The binder, an antibody Fv, covered a surface of a Paenibacillus thioredoxin family protein formed by two helices, the loop following the first, and both ends of the chain. All structures and binding effects described here were inferred by computation, not observed in experiments.

Target sequence: MAITNYNAATYEEIINEGFTIVDFYGEKCGPCEYLSDVLDELIFEMPFLDIIKVNTTVEHDMAEKHNIRGVPMVHFYKDGKLVQDQVGSMTLPQIKEIISNIMY

Starting Fv: VH: QVQLQESGPGLVKPSETLSLTCTVSGGSISNKFYYWGWIRQPPGKGLEWIGSIISSGIAYYNPSLKSRVTISVDTSKNQFSLKMNSMTAADTAVYYCARLEVIPIDGDPADSSQAIDYWGQGTLVTVSS VL: QSALTQPPSVSGAPGQRVAISCTGSSASVGVLHGVHWYQQLPRTAPKLLIYGNNKRPSGVPDRFSGSQSGTSASLVITGLQPEDEADYFCQSLDLSLKAVVFGTGTKVTVL

Backbone model:
Amino acid sequence: MAITNYNAATYEEIINEGFTIVDFYGEKCGPCEYLSDVLDELIFEMPFLDIIKVNTTVEHDMAEKHNIRGVPMVHFYKDGKLVQDQVGSMTLPQIKEIISNIMY
Amino acid sequence: QVQLQESGPGLVKPSETLSLTCTVSGGSISNKFYYWGWIRQPPGKGLEWIGSIISSGIAYYNPSLKSRVTISVDTSKNQFSLKMNSMTAADTAVYYCARLEVIPIDGDPADSSQAIDYWGQGTLVTVSS
Amino acid sequence: QSALTQPPSVSGAPGQRVAISCTGSSASVGVLHGVHWYQQLPRTAPKLLIYGNNKRPSGVPDRFSGSQSGTSASLVITGLQPEDEADYFCQSLDLSLKAVVFGTGTKVTVL
Repeated sequence: MAITNYNAATYEEIINEGFTIVDFYGEKCGPCEYLSDVLDELIFEMPFLDIIKVNTTVEHDMAEKHNIRGVPMVHFYKDGKLVQDQVGSMTLPQIKEIISNIMY
Repeated sequence: QVQLQESGPGLVKPSETLSLTCTVSGGSISNKFYYWGWIRQPPGKGLEWIGSIISSGIAYYNPSLKSRVTISVDTSKNQFSLKMNSMTAADTAVYYCARLEVIPIDGDPADSSQAIDYWGQGTLVTVSS
Repeated sequence: QSALTQPPSVSGAPGQRVAISCTGSSASVGVLHGVHWYQQLPRTAPKLLIYGNNKRPSGVPDRFSGSQSGTSASLVITGLQPEDEADYFCQSLDLSLKAVVFGTGTKVTVL
């Protein structure tokens, strides 16, 4: 379950247990592509994370529900609770610091 | 008790494809804290990591072998597999499957390494014409 | 390609102390990212001996210890015994290559 595309049938189950990162991204978005590479590096080191990628150009209901105004938008869930959001891309050290603070 | 067992042919002709399967017992391949890996050892030589896979299907490969290696996982059979194309005599080795446990460094879950806590018995693959 | 450098061999008499170094051999491997050690007895699969730089799995005697500092790691065997005669490999990660990296191996001989 490390990195998956959004699936309406499984989304709630995934975010309700453990620690999940939701990456809201768009097409032709350089910062989104950079973040995607960071997330790939992150999973190599931390394969126990769940990452859900939501394509906002297709998943209009999700973009509206979460008021996504700019991409990338990253949500951090811990045991079903949205504990932090982050607008814009992040470096690997930046995202690891956020994860470390939330998981403790 | 987790056990890993390699299976596949012990003899492969040059230019042909090696296909090995590792059967995992005593534990689930779907556990997200583990990588499932292949390592080889030419007779009398050192250990070389070939690649690893997690149960979701994400795989990582030794850059020197990546062009001819595919690793796959079948969670329904609790197995993972190795295919290596274009075998040569230099590929003669004992092939091990392995479980790699994700280990936090200095207690930091955001900073992890991987240690092999279980090895298969190994299977000798000879590439000979 | 990327390998961690170990001495090819070390030797000691029973009861003595031996140390095996493990050092990054390239810029991409110049940072050791958690070091693990394996003992390989003749004609057997390797066995995990030390993980996370300095931790011993259950069943590994306390005469085996590990340490790591910067780009170098060390395995120390005190009270050397005849059954310690084996090949020893260090292993870490190269995060930039997303790869597992083994050391070149050290043969320990008990005199």

Residues were numbered sequentially along each chain, without an antibody numbering scheme. On the target, an acidic helix carried Asp40, Glu41, Ile43, Phe44 and Glu45 and led into a loop containing Met46, Pro47 and Phe48. The second helix presented Lys96, Ile99 and Ser100, followed by the terminal Tyr104. Each design was compared with the baseline, the best design up to that point.

## Design 1: light-chain Leu95 to Tyr

The verdict on light-chain Leu95 to Tyr was greatly reduced predicted binding. The leucine, in CDR-L3, had rested against target Phe44, whereas the mutant could not be placed reliably on the target. The larger, more rigid tyrosine may have fitted poorly beside that ring.

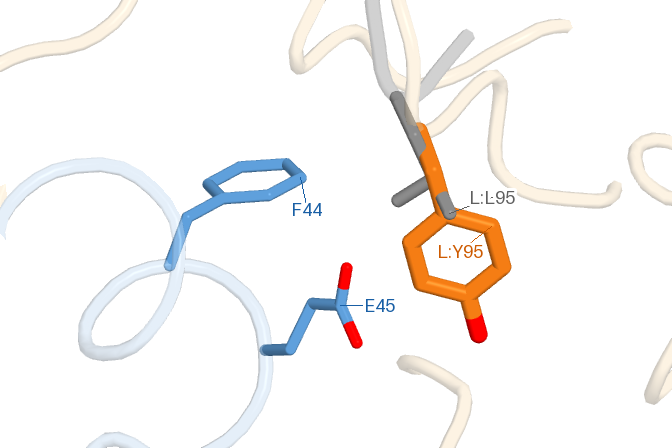
Light-chain Leu95 to Tyr near target Phe44 and Glu45, with the old side chain gray, the new one orange and target residues blue. Here and below, any dashes link polar atoms that lie close in one sampled model; the description keeps to bonds found in a majority of the models.

## Design 2: light-chain Leu93 to Phe

With light-chain Leu93 changed to Phe, predicted binding deteriorated sharply relative to the baseline. This CDR-L3 leucine had also touched target Phe44, and again no dependable binding orientation emerged. Because phenylalanine is also hydrophobic, size or shape was the likelier problem.

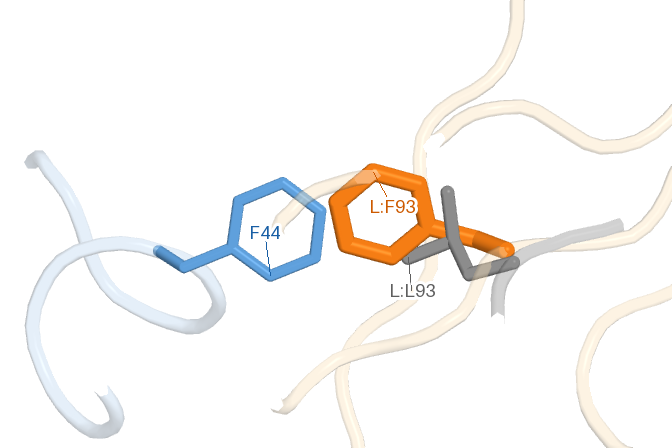
Light-chain Leu93 to Phe, laid onto the earlier design's pose, with target Phe44.

## Design 3: light-chain Lys55 to Gln

The light-chain Lys55 to Gln variant had higher predicted affinity than the baseline. The mutation removed a positive charge from CDR-L2, but neither residue touched the target consistently, so the contacts did not explain the gain. This design became the baseline.

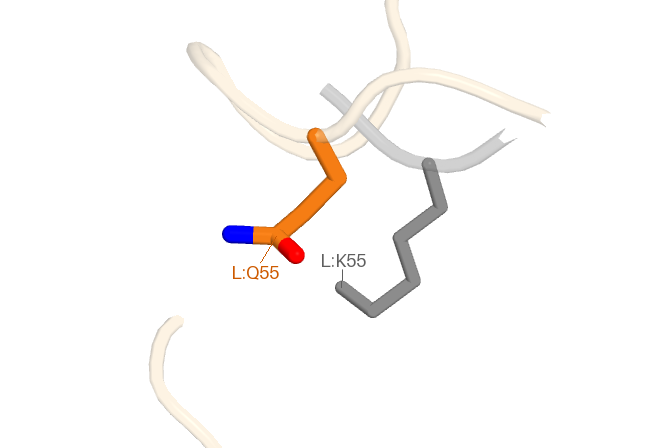
Light-chain Lys55 to Gln, with no target residue close enough to be drawn.

## Design 4: heavy-chain Lys32 to Ile

The verdict on heavy-chain Lys32 to Ile was essentially unchanged predicted binding. Both side chains lay against target Phe48 from CDR-H1, suggesting that the lysine served mainly through its hydrocarbon stem, which isoleucine could replace. Heavy-chain Tyr60 gained hydrogen bonds to the backbone of target Asp40 and Phe44, without a net benefit. Lys32 was retained.

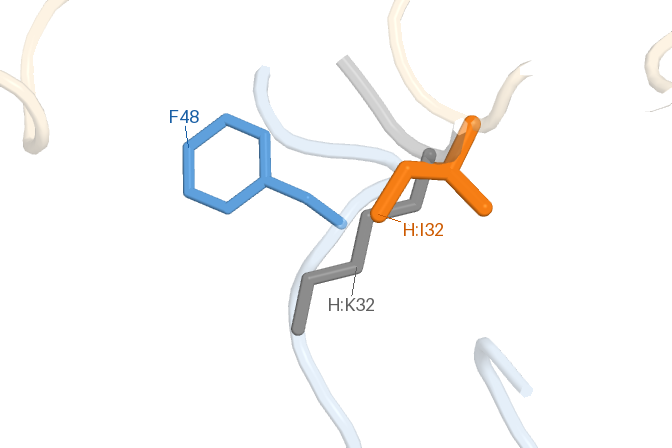
Heavy-chain Lys32 to Ile beside target Phe48.

## Design 5: heavy-chain Lys32 to Thr

For heavy-chain Lys32 to Thr, predicted binding fell far below the baseline. Where lysine had leaned on target Phe48, threonine only grazed Met1, Pro47 and Phe48. A new contact between heavy-chain Pro109 and target Met103 did not compensate. Threonine probably offered too little nonpolar surface for a role that lysine and isoleucine both filled.

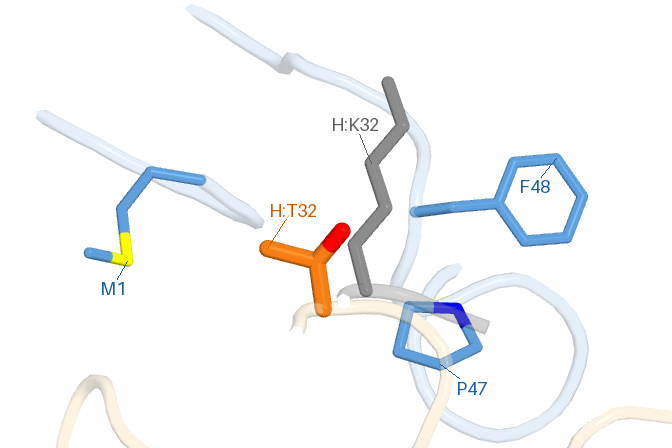
Heavy-chain Lys32 to Thr with target Met1, Pro47 and Phe48.

## Design 6: heavy-chain Phe33 to Tyr

Modelled affinity was higher for the heavy-chain Phe33 to Tyr variant than for the baseline. This CDR-H1 position met target Phe48 with an aromatic ring both before and after the mutation. The added hydroxyl formed no identified hydrogen bond to the target, leaving the source of the gain unclear. Tyr33 joined light-chain Gln55 in the baseline.

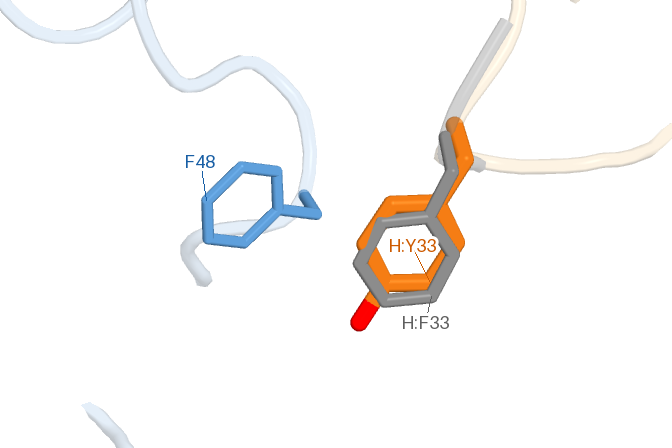
Heavy-chain Phe33 to Tyr beside target Phe48.

## Design 7: light-chain Leu95 to Tyr

On the updated baseline, the verdict on light-chain Leu95 to Tyr was reduced predicted binding. Leucine had touched target Phe44 and Glu45, but tyrosine kept only Glu45.

Heavy-chain contacts also changed. Lys32 gained a salt bridge to target Asp50, the Ala110 backbone bonded to target Lys96, and Ser112 traded packing against target Glu45 for a hydrogen bond to its backbone. Val102 left target Phe48, and Asp111 lost its salt bridge to target Lys96. The new polar contacts apparently did not offset these losses, and Leu95 stayed.

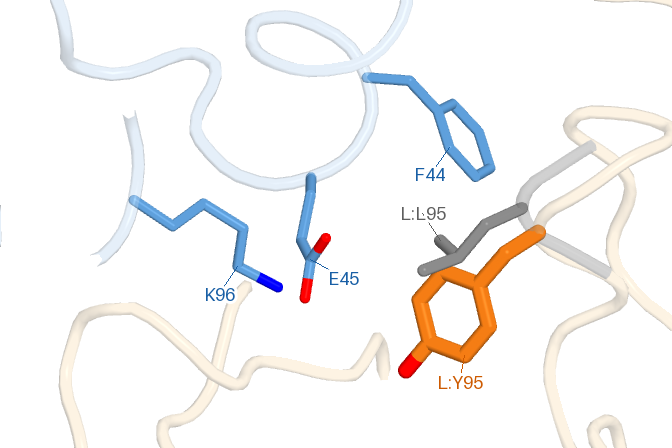
Light-chain Leu95 to Tyr with target Phe44, Glu45 and Lys96.

## Design 8: heavy-chain Ala110 to Leu

When heavy-chain Ala110 became Leu, predicted binding improved relative to the baseline. The alanine, in CDR-H3, had sat against target Met46, Ile99 and Ser100. Leucine kept these contacts, reached Tyr104 and formed a hydrogen bond to Lys96 through its own backbone. It plausibly filled a largely hydrophobic recess that a methyl group had left partly empty.

Elsewhere in the heavy chain, Ile58 met target Ile3 and Tyr60 bonded to the backbone of target Asp40 and Phe44, while Asp111 lost its salt bridge to target Lys96. Leu110 was carried into the new baseline.

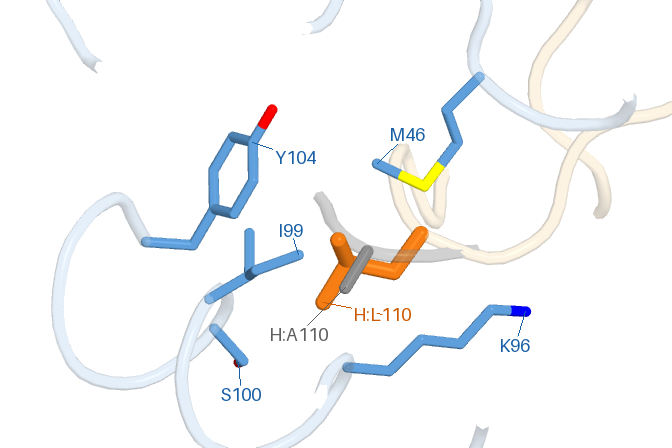
Heavy-chain Ala110 to Leu among target Met46, Lys96, Ile99, Ser100 and Tyr104.

## Design 9: light-chain Leu95 to Tyr

Combined with heavy-chain Leu110, the light-chain Leu95 to Tyr variant had far lower predicted affinity than the baseline. Leucine had contacted target Phe44 and Glu45, while the mutant's position on the target was uncertain. Tyrosine was thus disfavored in three backgrounds, consistent with a site better suited to a smaller aliphatic side chain.

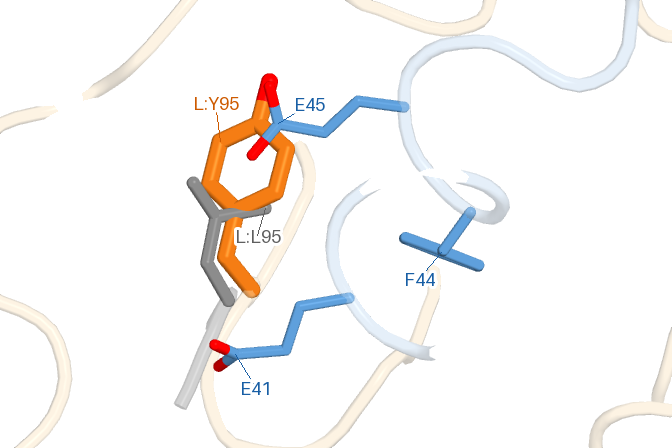
Light-chain Leu95 to Tyr with target Glu41, Phe44 and Glu45.

## Design 10: heavy-chain Pro109 to Met

The verdict on heavy-chain Pro109 to Met was much weaker predicted binding. The CDR-H3 proline had lain against target Tyr104, whereas methionine touched Phe48 instead. Proline restricts the backbone and packs well against aromatic rings, and the flexible methionine may have given up both advantages.

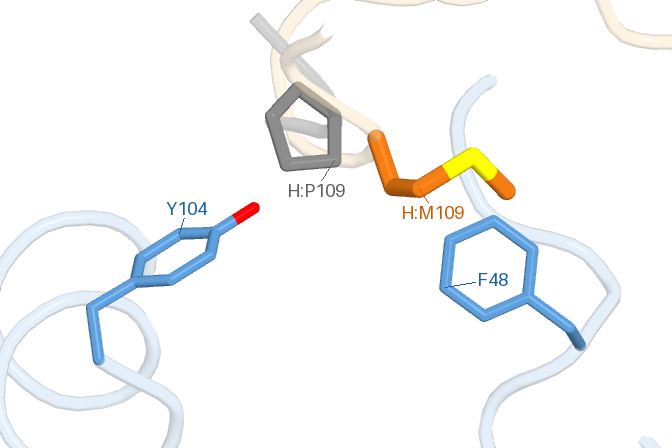
Heavy-chain Pro109 to Met with target Phe48 and Tyr104.

## Design 11: heavy-chain Tyr33 to Asn

After heavy-chain Tyr33 was changed to Asn, computed binding deteriorated greatly. The tyrosine had contacted target Phe48, but the small, polar asparagine made no lasting contact with the target. Heavy-chain Lys32 gained a salt bridge to target Asp50, which did not make up the loss. Together with the results for phenylalanine and tyrosine, this suggested a preference for an aromatic ring here.

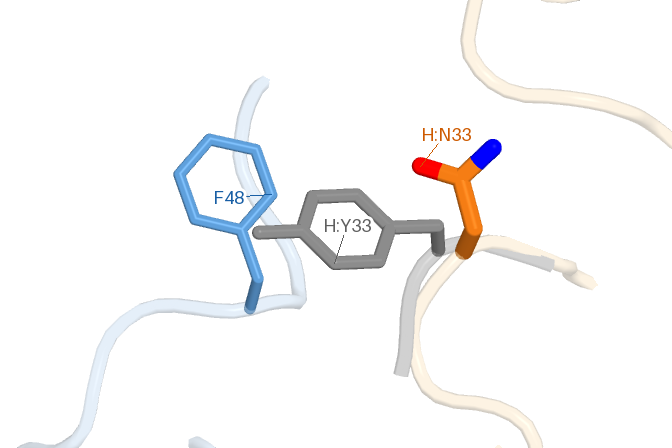
Heavy-chain Tyr33 to Asn near target Phe48.

## Design 12: heavy-chain Tyr60 to Ile

The heavy-chain Tyr60 to Ile variant was expected to have far lower affinity than the baseline. From CDR-H2, the tyrosine had pressed against target Phe44 and hydrogen-bonded to the backbone of Asp40 and Phe44. No trustworthy arrangement of the mutant complex was obtained. Isoleucine lacks both the ring and the hydroxyl, and either loss could have mattered.

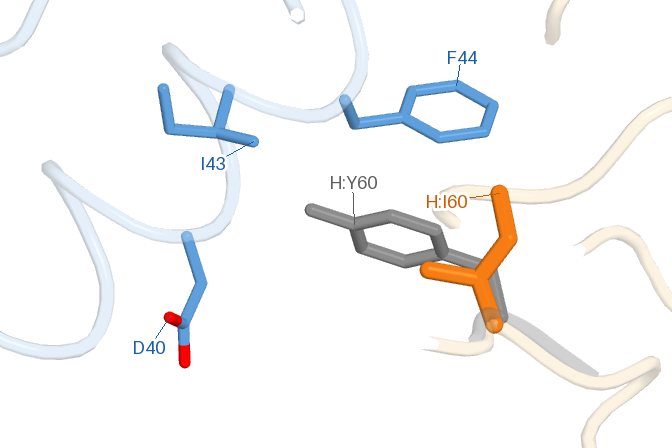
Heavy-chain Tyr60 to Ile, laid onto the earlier design's pose, with target Asp40, Ile43 and Phe44.

## Design 13: heavy-chain Pro109 to Ile

The verdict on heavy-chain Pro109 to Ile was a large reduction in predicted binding. Isoleucine kept the proline's contact with target Tyr104 and added Met46, Ser100 and Met103, but the binder shifted. Heavy-chain Tyr35 lost its hydrogen bond to the backbone of target Ile43 and its packing against Phe44, and heavy-chain Ile58 left target Ile3. Since methionine also fared poorly, proline probably held CDR-H3 in a shape compatible with the rest of the interface.

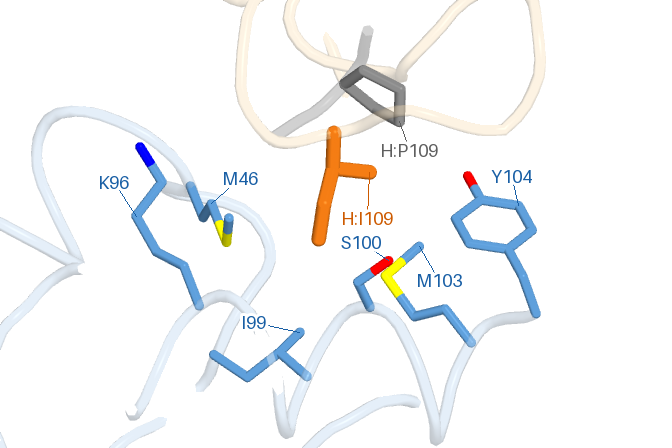
Heavy-chain Pro109 to Ile with target Met46, Lys96, Ile99, Ser100, Met103 and Tyr104.

## Design 14: heavy-chain Ala59 to Thr

With heavy-chain Ala59 mutated to Thr, predicted binding dropped steeply. Neither residue at this CDR-H2 position made a persistent target contact, so the interface offered no direct explanation. The branched threonine might have disturbed the neighboring heavy-chain Ile58 and Tyr60, although this remained conjecture.

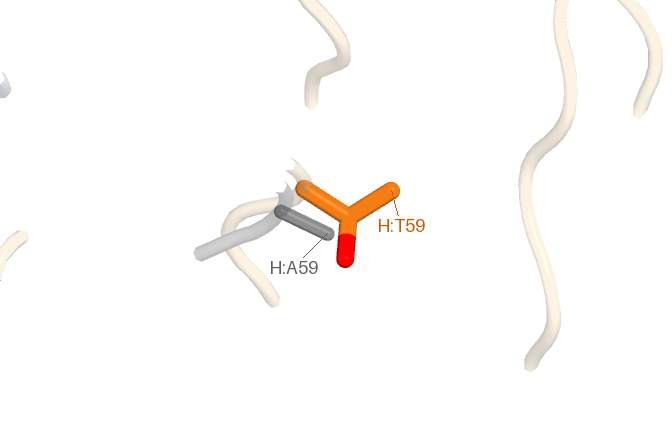
Heavy-chain Ala59 to Thr, with no target residue near enough to be drawn.

## Design 15: heavy-chain Tyr35 to Leu

Predicted affinity of the heavy-chain Tyr35 to Leu variant was much lower than that of the baseline. The CDR-H1 tyrosine had hydrogen-bonded to the backbone of target Ile43 and Phe44 while touching Phe44 and Pro47. Leucine retained only Pro47, and heavy-chain Tyr60 and light-chain Lys98 both lost contacts with target Asp40. Backbone carbonyls at the end of a helix often lack partners, which may explain why a hydroxyl-bearing ring suited this site.

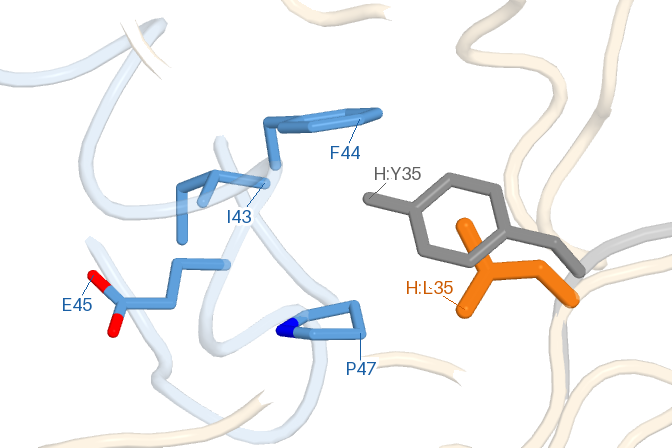
Heavy-chain Tyr35 to Leu with target Ile43, Phe44, Glu45 and Pro47.

## Design 16: heavy-chain Leu110 to Asp

The verdict on heavy-chain Leu110 to Asp was severely reduced predicted binding. Leucine's contacts with target Met46, Ile99, Ser100 and Tyr104 and its backbone bond to Lys96 gave way to a marginal contact with Lys96. Heavy-chain Tyr60 lost both hydrogen bonds to the target backbone. Heavy-chain Asp111 no longer lay near the like-charged target Glu45, but this did not rescue the design. A carboxylate was probably too costly to bury where alanine and leucine had fitted.

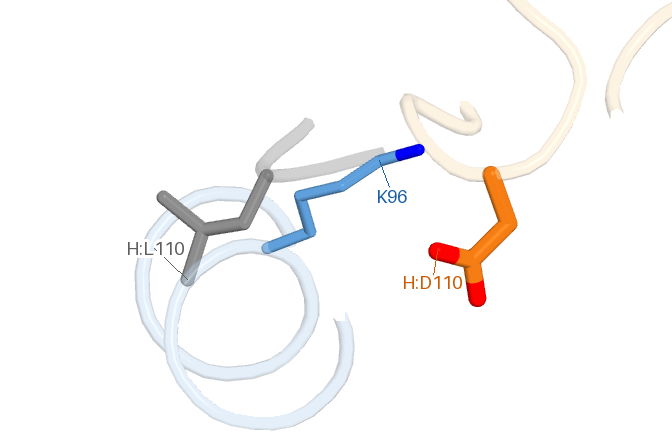
Heavy-chain Leu110 to Asp near target Lys96, with the old binder laid onto the new pose.

## Best design and target preferences

Design 8 was the best overall, combining light-chain Lys55 to Gln with heavy-chain Phe33 to Tyr and Ala110 to Leu. Its predicted binding far exceeded that of the starting Fv, and its interface was modelled with moderate confidence.

Final Fv: VH: QVQLQESGPGLVKPSETLSLTCTVSGGSISNKYYYWGWIRQPPGKGLEWIGSIISSGIAYYNPSLKSRVTISVDTSKNQFSLKMNSMTAADTAVYYCARLEVIPIDGDPLDSSQAIDYWGQGTLVTVSS VL: QSALTQPPSVSGAPGQRVAISCTGSSASVGVLHGVHWYQQLPRTAPKLLIYGNNQRPSGVPDRFSGSQSGTSASLVITGLQPEDEADYFCQSLDLSLKAVVFGTGTKVTVL

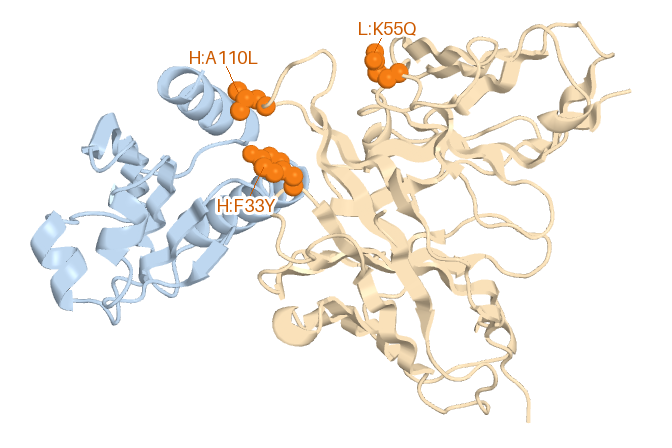
The final complex, with the target pale blue, the binder pale orange and side chains that differ from the start as orange spheres.

Around target Phe44, the predictions favored leucines at light-chain positions 93 and 95, and tyrosines at heavy-chain positions 35 and 60 that both packed and bonded to the target backbone. At target Phe48, they favored an aromatic residue at heavy-chain position 33, preferably tyrosine, and a substantial hydrocarbon surface such as that of lysine or isoleucine at position 32. Toward target Met46, Ile99 and Tyr104, they favored heavy-chain Leu110 preceded by Pro109. Away from direct contact, light-chain Gln55 and heavy-chain Ala59 were preferred for unresolved reasons.

The predictions argued against aromatic replacements for the two light-chain leucines, aliphatic replacements for heavy-chain Tyr35 and Tyr60, and exchanging Pro109 for a larger hydrophobic residue. They also disfavored small polar residues facing target Phe48 and a negative charge at heavy-chain position 110.